# Redesigning a nanobody against a Campylobacter periplasmic protein

The surface this nanobody covers on its target, a periplasmic protein from Campylobacter, takes in a helix, several strands and neighbouring loops, with charged and nonpolar side chains lying close together.

Target sequence: MKKFLAFIALSALLLAATQYFEPMQIKFDNRLYSLASSAKPVPNLFTQEYLLPGEKLDSFSYMLSLNTLKFDATPEQAVEQKINDLKELKAKGLKVAYKKGSLANEIYLDITIFSNLNGTPTAEHSIYRYTKQGGNLVLFTIQRRAYKKEGIQRFATNFTIESQDFSKKALATPFPQIISK

Starting nanobody: QVQLQESGGGLVQAGGSLRLSCAASGRTFGIFYMGWFRQAPGKEREFVAAVKTSTGNTYYADSVKGRFTISRDNAKNTVFLQMNSLKPEDTAVYYCAGGESLFDMLRGHHVDYWGKGTQVTVSS

Backbone model:
Amino acid sequence: MKKFLAFIALSALLLAATQYFEPMQIKFDNRLYSLASSAKPVPNLFTQEYLLPGEKLDSFSYMLSLNTLKFDATPEQAVEQKINDLKELKAKGLKVAYKKGSLANEIYLDITIFSNLNGTPTAEHSIYRYTKQGGNLVLFTIQRRAYKKEGIQRFATNFTIESQDFSKKALATPFPQIISK
Amino acid sequence: QVQLQESGGGLVQAGGSLRLSCAASGRTFGIFYMGWFRQAPGKEREFVAAVKTSTGNTYYADSVKGRFTISRDNAKNTVFLQMNSLKPEDTAVYYCAGGESLFDMLRGHHVDYWGKGTQVTVSS
């Protein structure tokens, strides 16, 4: 009994260091994404990333993230910061498209960007959804990527239909409720 | 092409200091954040520090706050990491990184550019 309780207590401390908040899984487009990373990269920022089975954080086709920021920043301020960053990229010649919209208690960005990740050409379509939960700014992202010339060509070939479907599904997904551990 | 080149690594005794440098060359217009990550043997790569190149705002991991200082020289596209009060647990390969977004930069897996790394070894 004491050994088991001590092990549980130690394991709870280790789990708290490796998982900062619920949920452990998120359902999107009838597929279950599981926690792949939980981090506190700087004070006041907690981030968790979720992947399908068999995918990796450095090479995923689809990824979800939940991010909490313990500042007085509003969704409006965060969206404007992101838009300014996107405008800077576009002004410097990168292919960037974005659209801002609203849901009941959210502001969202629908983003398509073509860039390089460590020298690898990459296309990304992302839905960024911003809200407040318990006084914290929360960002939910739903992302899909294509890598290398061949992947990007496939991404572009069906872009309009696939992007409209992806955006519709991403915006229809319930915003996860974060519960701190 | 963007190239990130680290320098300044080495062997140092606990309590000592090192200063790392990272110079960015090539077309750097997509690098709005520059910073440092580290990876110890058998561990995952972790965030250390970053700076927004346009504003100079800085960000630190809890484990290095107060001991490490990131700074920049935008005229030469260079960032520095001053590492003071070094501990054996700071032993790692330190990687320079650059990216277009703070969130993506801080999450590490969405970093647009990585350096090749420089070894820092802190002996007891």
């Amino acid at each position: 009994m004491k050994k088991f309780l001590a092990f549980i207590a130690l394991s709870a401390l280790l789990l708290a260091a490796t998982q900062y908040f619920e949920p452990m899984q998120i359902k999107f487009d009838n597929r279950l994404y599981s926690l792949a990373s939980s981090a506190k990269p700087v004070p006041n920022l907690f981030t968790q990333e979720y992947l399908l089975p068999g995918e990796k954080l450095d090479s995923f086709s689809y990824m979800l993230s939940l991010n909490t920021l313990k500042f007085d920043a509003t969704p409006e301020q965060a969206v404007e910061q992101k838009i300014n960053d996107l405008k800077e990229l576009k002004a410097k010649g990168l292919k960037v498209a974005y659209k801002k919209g609203s849901l009941a208690n959210e502001i969202y960005l629908d983003i398509t960007i073509f860039s390089n990740l460590n020298g690898t050409p990459t296309a990304e379509h992302s839905i960024y959804r911003y809200t407040k939960q318990g006084g914290n700014l929360v960002l939910f992202t739903i992302q899909r990527r294509a890598y290398k010339k061949e992947g990007i060509q496939r991404f572009a070939t069906n872009f309009t239909i696939e992007s409209q479907d992806f955006s519709k599904k991403a915006l229809a997904t319930p915003f996860p409720q974060i519960i701190s551990k | 092409q963007v190239q990130l080149q680290e320098s300044g690594g080495g062997l140092v005794q606990a309590g000592g200091s090192l200063r790392l440098s990272c110079a960015a060359s090539g077309r750097t217009f997509g690098i709005f954040y520059m910073g440092w990550f580290r990876q110890a043997p058998g561990k995952e790569r972790e965030f250390v520090a970053a700076v927004k190149t346009s504003t100079g705002n800085t960000y630190y991991a809890d484990s290095v706050k107060g001991r490490f200082t990131i700074s920049r020289d935008n005229a030469k596209n260079t960032v520095f990491l001053q590492m003071n009060s070094l501990k054996p647990e700071d032993t790692a390969v330190y990687y320079c990184a650059g990216g277009e977004s703070l969130f993506d930069m801080l999450r590490g897996h969405h970093v647009d550019y990585w350096g090749k790394g420089t070894q820092v070894t802190v002996s007891s």

Residues are numbered sequentially along each chain, not by an antibody scheme. Every structure and binding outcome here comes from prediction, and none has been measured. Each variant is compared with its parent sequence, the best design up to that point.

1. Can you tell whether F103A, in the binder's CDR3, damages the interface? Yes, predicted binding suffers. Phe103 rests on the target's strand residues Leu45, Asn67 and Leu139, and with alanine the nanobody can no longer be placed reliably. A methyl group is probably too small to cover this largely nonpolar patch, so phenylalanine stays.

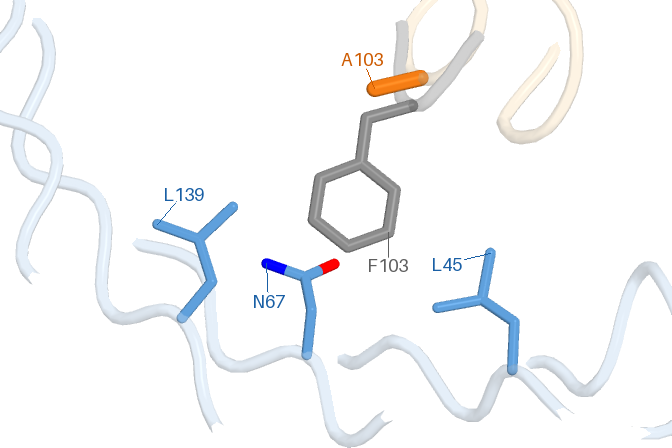
F103A beside target Leu45, Asn67 and Leu139, with the old side chain in gray, the new one in orange and target residues in blue. In every panel, a dashed line is a polar contact in that particular model; some don't hold up in repeat predictions, and the text doesn't count them.

2. True or false: Y59K, in CDR2, makes the nanobody a weaker binder? True, it is predicted to weaken. Tyr59 only grazes target Val42, and the lysine variant yields no trustworthy bound structure. So faint a contact does not explain the loss, and the parent sequence stands.

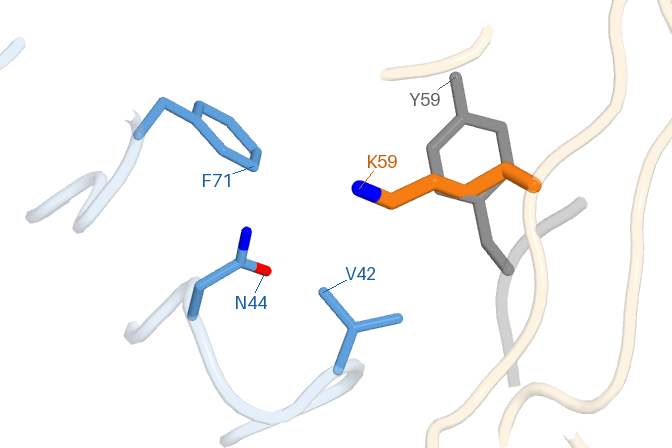
Y59K with target Val42, Asn44 and Phe71.

3. Does E100I, in CDR3, compromise binding relative to the parent sequence? No, it is a large predicted improvement. Glu100 lies against Leu89 of the target's helix, whereas isoleucine reaches both Leu89 and nearby Leu94. Replacing a charge with hydrocarbon beside these leucines plausibly accounts for the gain, even though binder Phe29 leaves target Lys92. The change is carried forward.

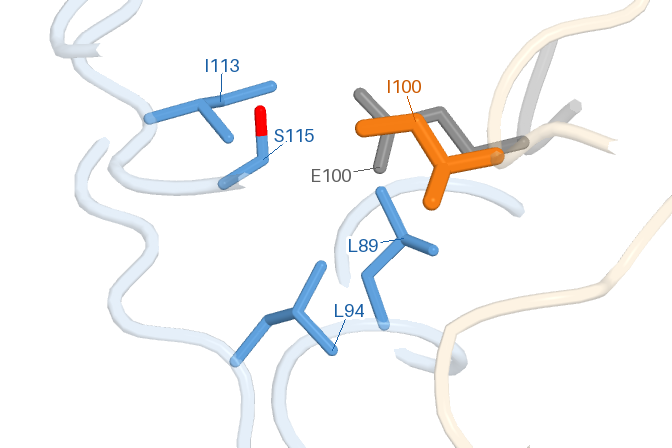
E100I with target Leu89, Leu94, Ile113 and Ser115.

4. Is it true that H110N, in CDR3, leaves binding unaffected? No, computed binding rises. His110 hydrogen-bonds to target Glu49 and Arg145 and leans on Phe60 and Met63. Asparagine keeps the Arg145 bond and trades the rest for backbone-mediated hydrogen bonds with the target loop at Leu57 and Asp58. Meanwhile binder Asp104 gains a salt bridge to Arg145, and binder Arg107 hydrogen-bonds to target Thr47 and Asn67, though binder Leu106 loses target Leu45. The smaller amide may let this polar network settle, and it joins the parent sequence.

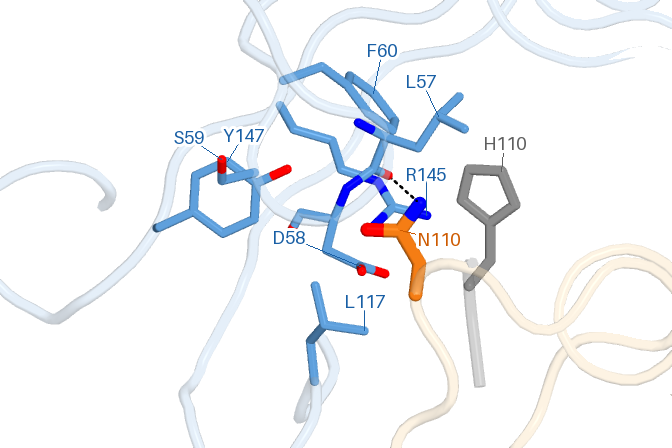
H110N with target Leu57, Asp58, Phe60 and Arg145.

5. Would the nanobody bind better or worse after K52R, in CDR2? Neither, it is expected to bind similarly. Lysine and arginine both form salt bridges with Asp85 and Glu88 on the target's helix, so either positive group seems to serve. Lys52 remains.

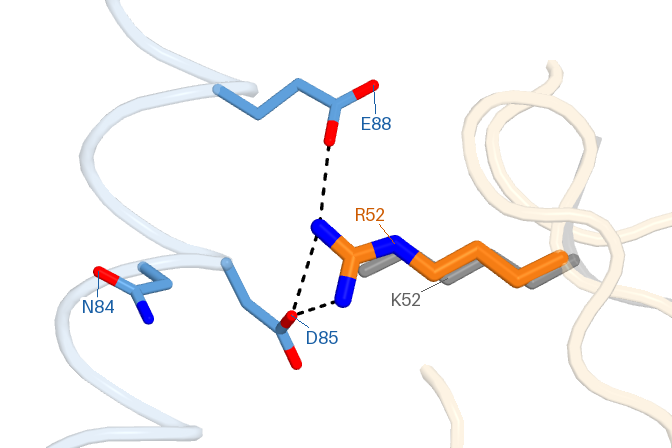
K52R with target Asn84, Asp85 and Glu88.

6. In which direction does D112Y, in CDR3, push binding? Steeply downward, in the prediction. Asp112 touches target Leu117, while tyrosine spreads over Ser115, Asn116 and Leu117 and pairs its backbone with that of Asn118. Elsewhere, however, binder Ile100 loses target Leu94, and binder Arg107 loses its hydrogen bonds to Thr47 and Asn67. The bulky ring may win its local contacts by displacing the rest of the loop. It is discarded.

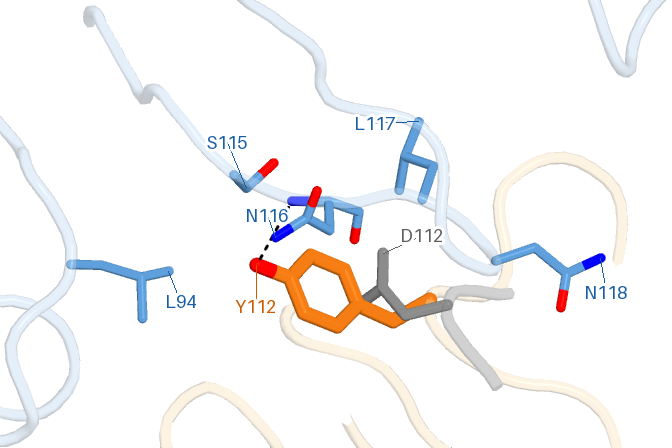
D112Y with target Leu94, Ser115, Asn116, Leu117 and Asn118.

7. Would you say that L102F, in CDR3, harms the interface? No, predicted binding holds. Leu102 has no lasting contact with the target, and phenylalanine merely brushes target Leu45. Neither appears to contribute much, and leucine is retained.

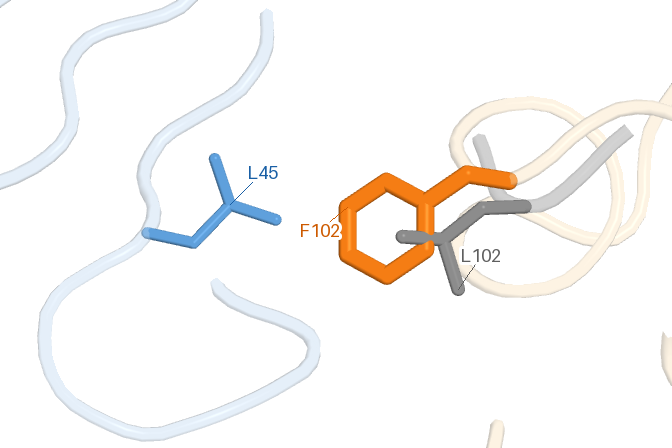
L102F with target Leu45.

8. True or false: Y33H, in CDR1, weakens the binder? False, its computed binding barely shifts. Tyr33 makes only glancing contact with target Asp85, and histidine finds no steady partner. Binder Phe103 and Leu106 lose target Leu45 and Val42 respectively, at no evident cost. The parent sequence keeps tyrosine.

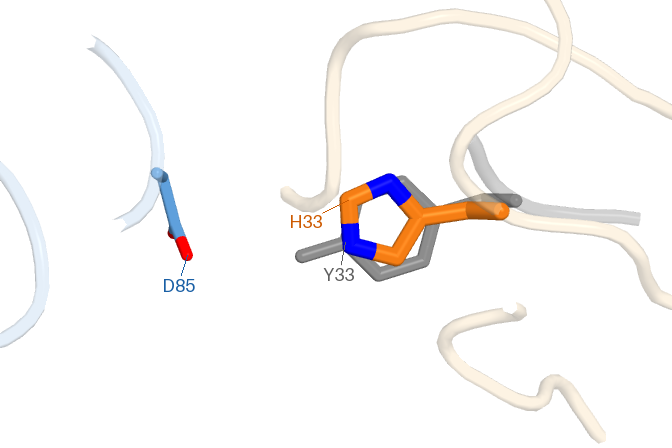
Y33H with target Asp85.

9. Does F32L, in CDR1, set binding back? No, modelled binding improves. Phe32 sits against Glu88, Leu89 and Lys92 of the target's helix, and leucine keeps these while adding Asp85. Binder Tyr33 now hydrogen-bonds to Asp85 and binder Phe29 returns to Lys92, although binder Asn110 sits less closely against target Asp58. The smaller nonpolar side chain seems to seat CDR1 more snugly, and it is adopted.

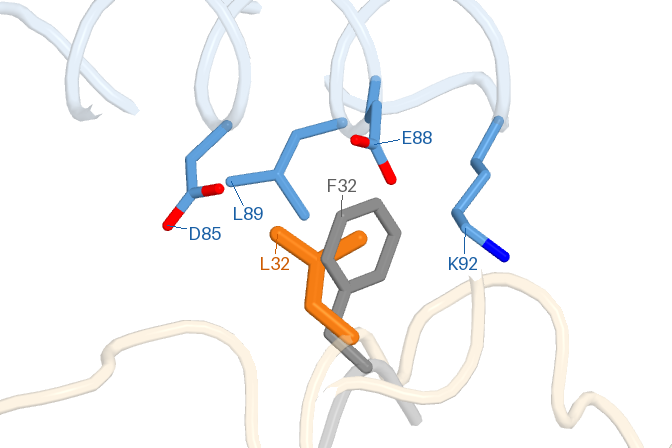
F32L with target Asp85, Glu88, Leu89 and Lys92.

10. Is binding indifferent to F103W, in CDR3? Yes, the prediction is essentially unchanged. Tryptophan keeps phenylalanine's contacts with target Leu45, Asn67 and Leu139 and extends to Thr47 and Leu69, while binder Leu106 exchanges target Val42 for Leu45. Phenylalanine apparently covers enough of the patch already, and it stays.

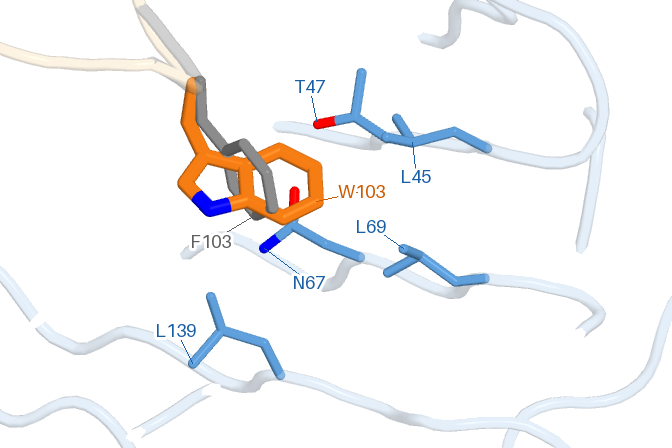
F103W with target Leu45, Thr47, Asn67, Leu69 and Leu139.

11. Is binding better or worse with D104Y, in CDR3? Neither, it is computed to be similar. The salt bridge from Asp104 to target Arg145 gives way to hydrogen bonds from tyrosine to target Glu124 and Gln143. The exchange may be roughly even, and the change is not kept.

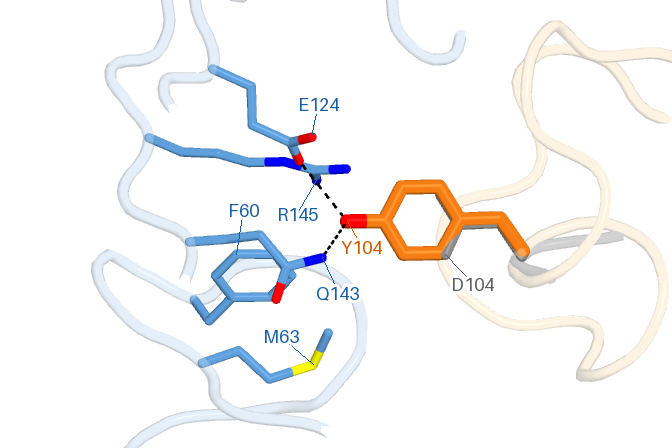
D104Y with target Glu124, Gln143 and Arg145.

12. Which way does F29S, in CDR1, move binding? Nowhere, as predicted binding stays put. Serine touches target Lys92 as phenylalanine does, and binder Arg107 picks up a hydrogen bond to target Ser65. The ring looks dispensable, but with nothing gained, Phe29 remains.

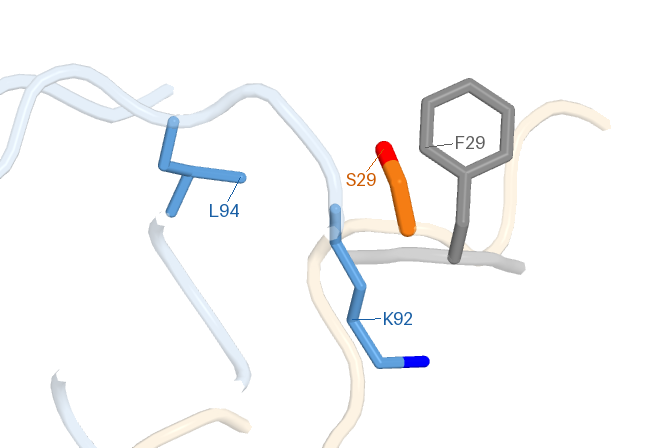
F29S with target Lys92 and Leu94.

13. Can you say whether I100W, in CDR3, damages the interface? No damage is predicted. Tryptophan keeps target Leu89 and swaps Leu94 for Ile113, while the backbone of binder Ile31 gains a hydrogen bond to target Lys92. This nonpolar patch seems to accept more than one hydrophobic shape. Isoleucine is retained.

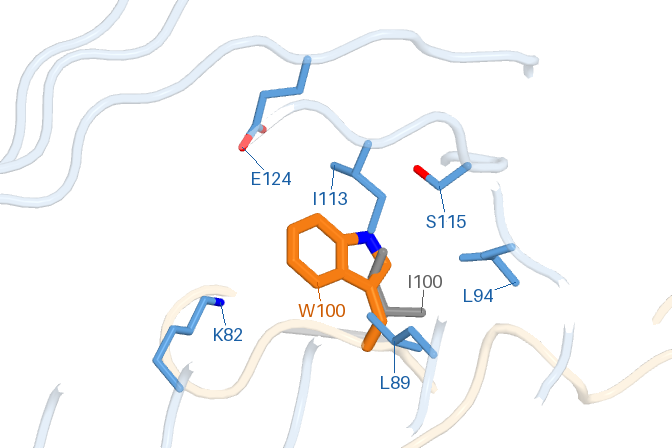
I100W with target Leu89, Leu94 and Ile113.

14. True or false: L32K, in CDR1, makes for a weaker binder? True, it is predicted to be far weaker. Leucine lies across target Asp85, Glu88, Leu89 and Lys92, but lysine holds only Glu88, with a salt bridge. The nanobody shifts on the target, and binder Tyr33 and Lys52 both lose Asp85, while new CDR3 contacts fail to compensate. A charge here probably spoils the close fit against the helix, so leucine stays.

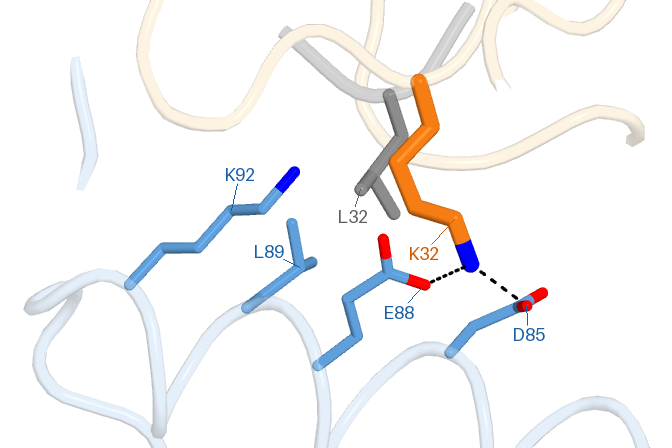
L32K with target Asp85, Glu88, Leu89 and Lys92.

15. Does Y33R, in CDR1, compromise binding? No, it matches the parent sequence in the prediction. Tyrosine's packing and hydrogen bond with target Asp85 become a salt bridge, and the backbone of binder Ile31 bonds to target Lys92. Since histidine is also tolerated in an earlier parent sequence, this position appears permissive. Tyr33 is kept.

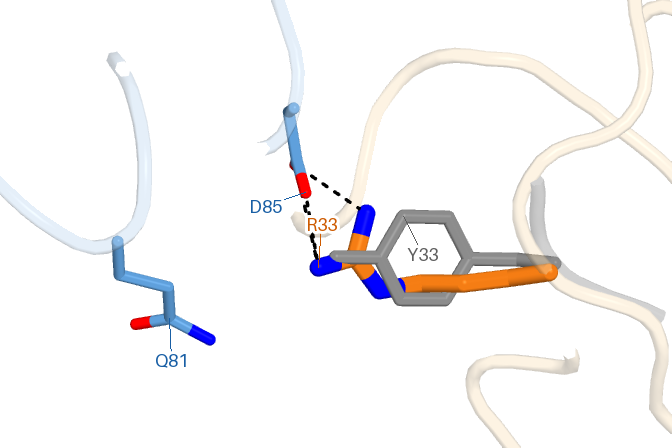
Y33R with target Gln81 and Asp85.

16. Is it true that F29W, in CDR1, leaves binding as it is? Yes, modelled binding is essentially unaffected. The larger ring contacts target Leu94 instead of Lys92, and binder Tyr59 gains a hydrogen bond to target Gln81. With serine and tryptophan faring alike, size seems to matter little here, and the change is set aside.

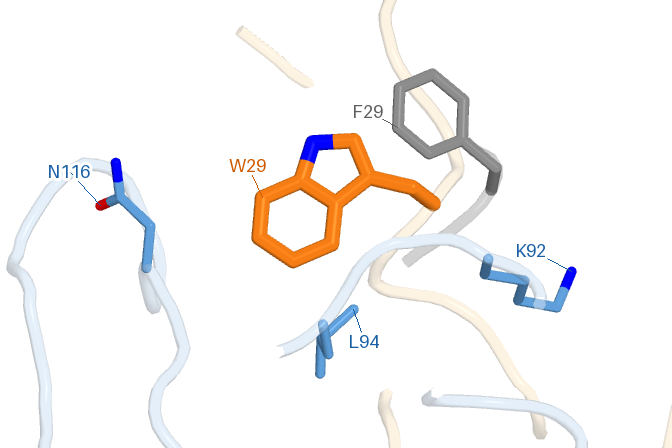
F29W with target Lys92, Leu94 and Asn116.

The best design overall carries F32L+E100I+H110N. It is predicted to bind far better than the starting nanobody, and its interface is modelled with confidence.

Final sequence: QVQLQESGGGLVQAGGSLRLSCAASGRTFGILYMGWFRQAPGKEREFVAAVKTSTGNTYYADSVKGRFTISRDNAKNTVFLQMNSLKPEDTAVYYCAGGISLFDMLRGHNVDYWGKGTQVTVSS

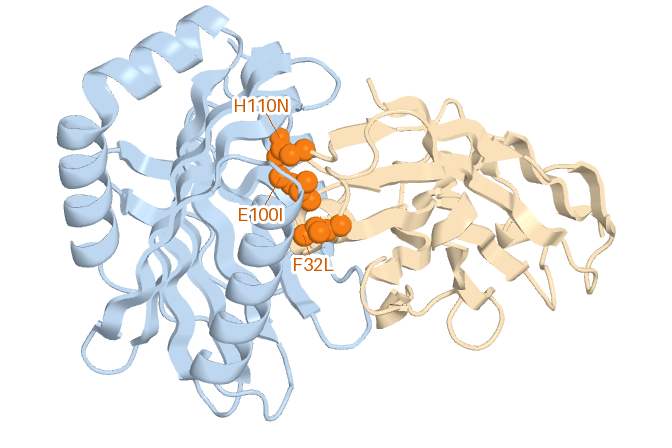
The whole final complex, with the target in pale blue, the binder in pale orange and the side chains of F32L+E100I+H110N as orange spheres.

What, then, does this target want from a binder? Around its helix, the predictions favor nonpolar side chains: leucine at binder position 32, and isoleucine or tryptophan at 100, both against target Leu89. Lysine or arginine at 52 complements the target's Asp85 and Glu88. Over the strands, they favor an aromatic ring at binder position 103, covering target Leu45 and Leu139. At 110 they prefer asparagine to histidine, within a polar network that links it to the target's Leu57, Asp58 and Arg145, and binder Arg107 to Thr47, Glu49 and Asn67.

Binder positions 29, 33, 102 and 104 tolerate the changes tried without a predicted gain. The predictions argue against lysine at 32 or 59, glutamate at 100, alanine at 103 and tyrosine at 112. They also suggest judging any new salt bridge or broader contact by what the rest of the interface gives up for it.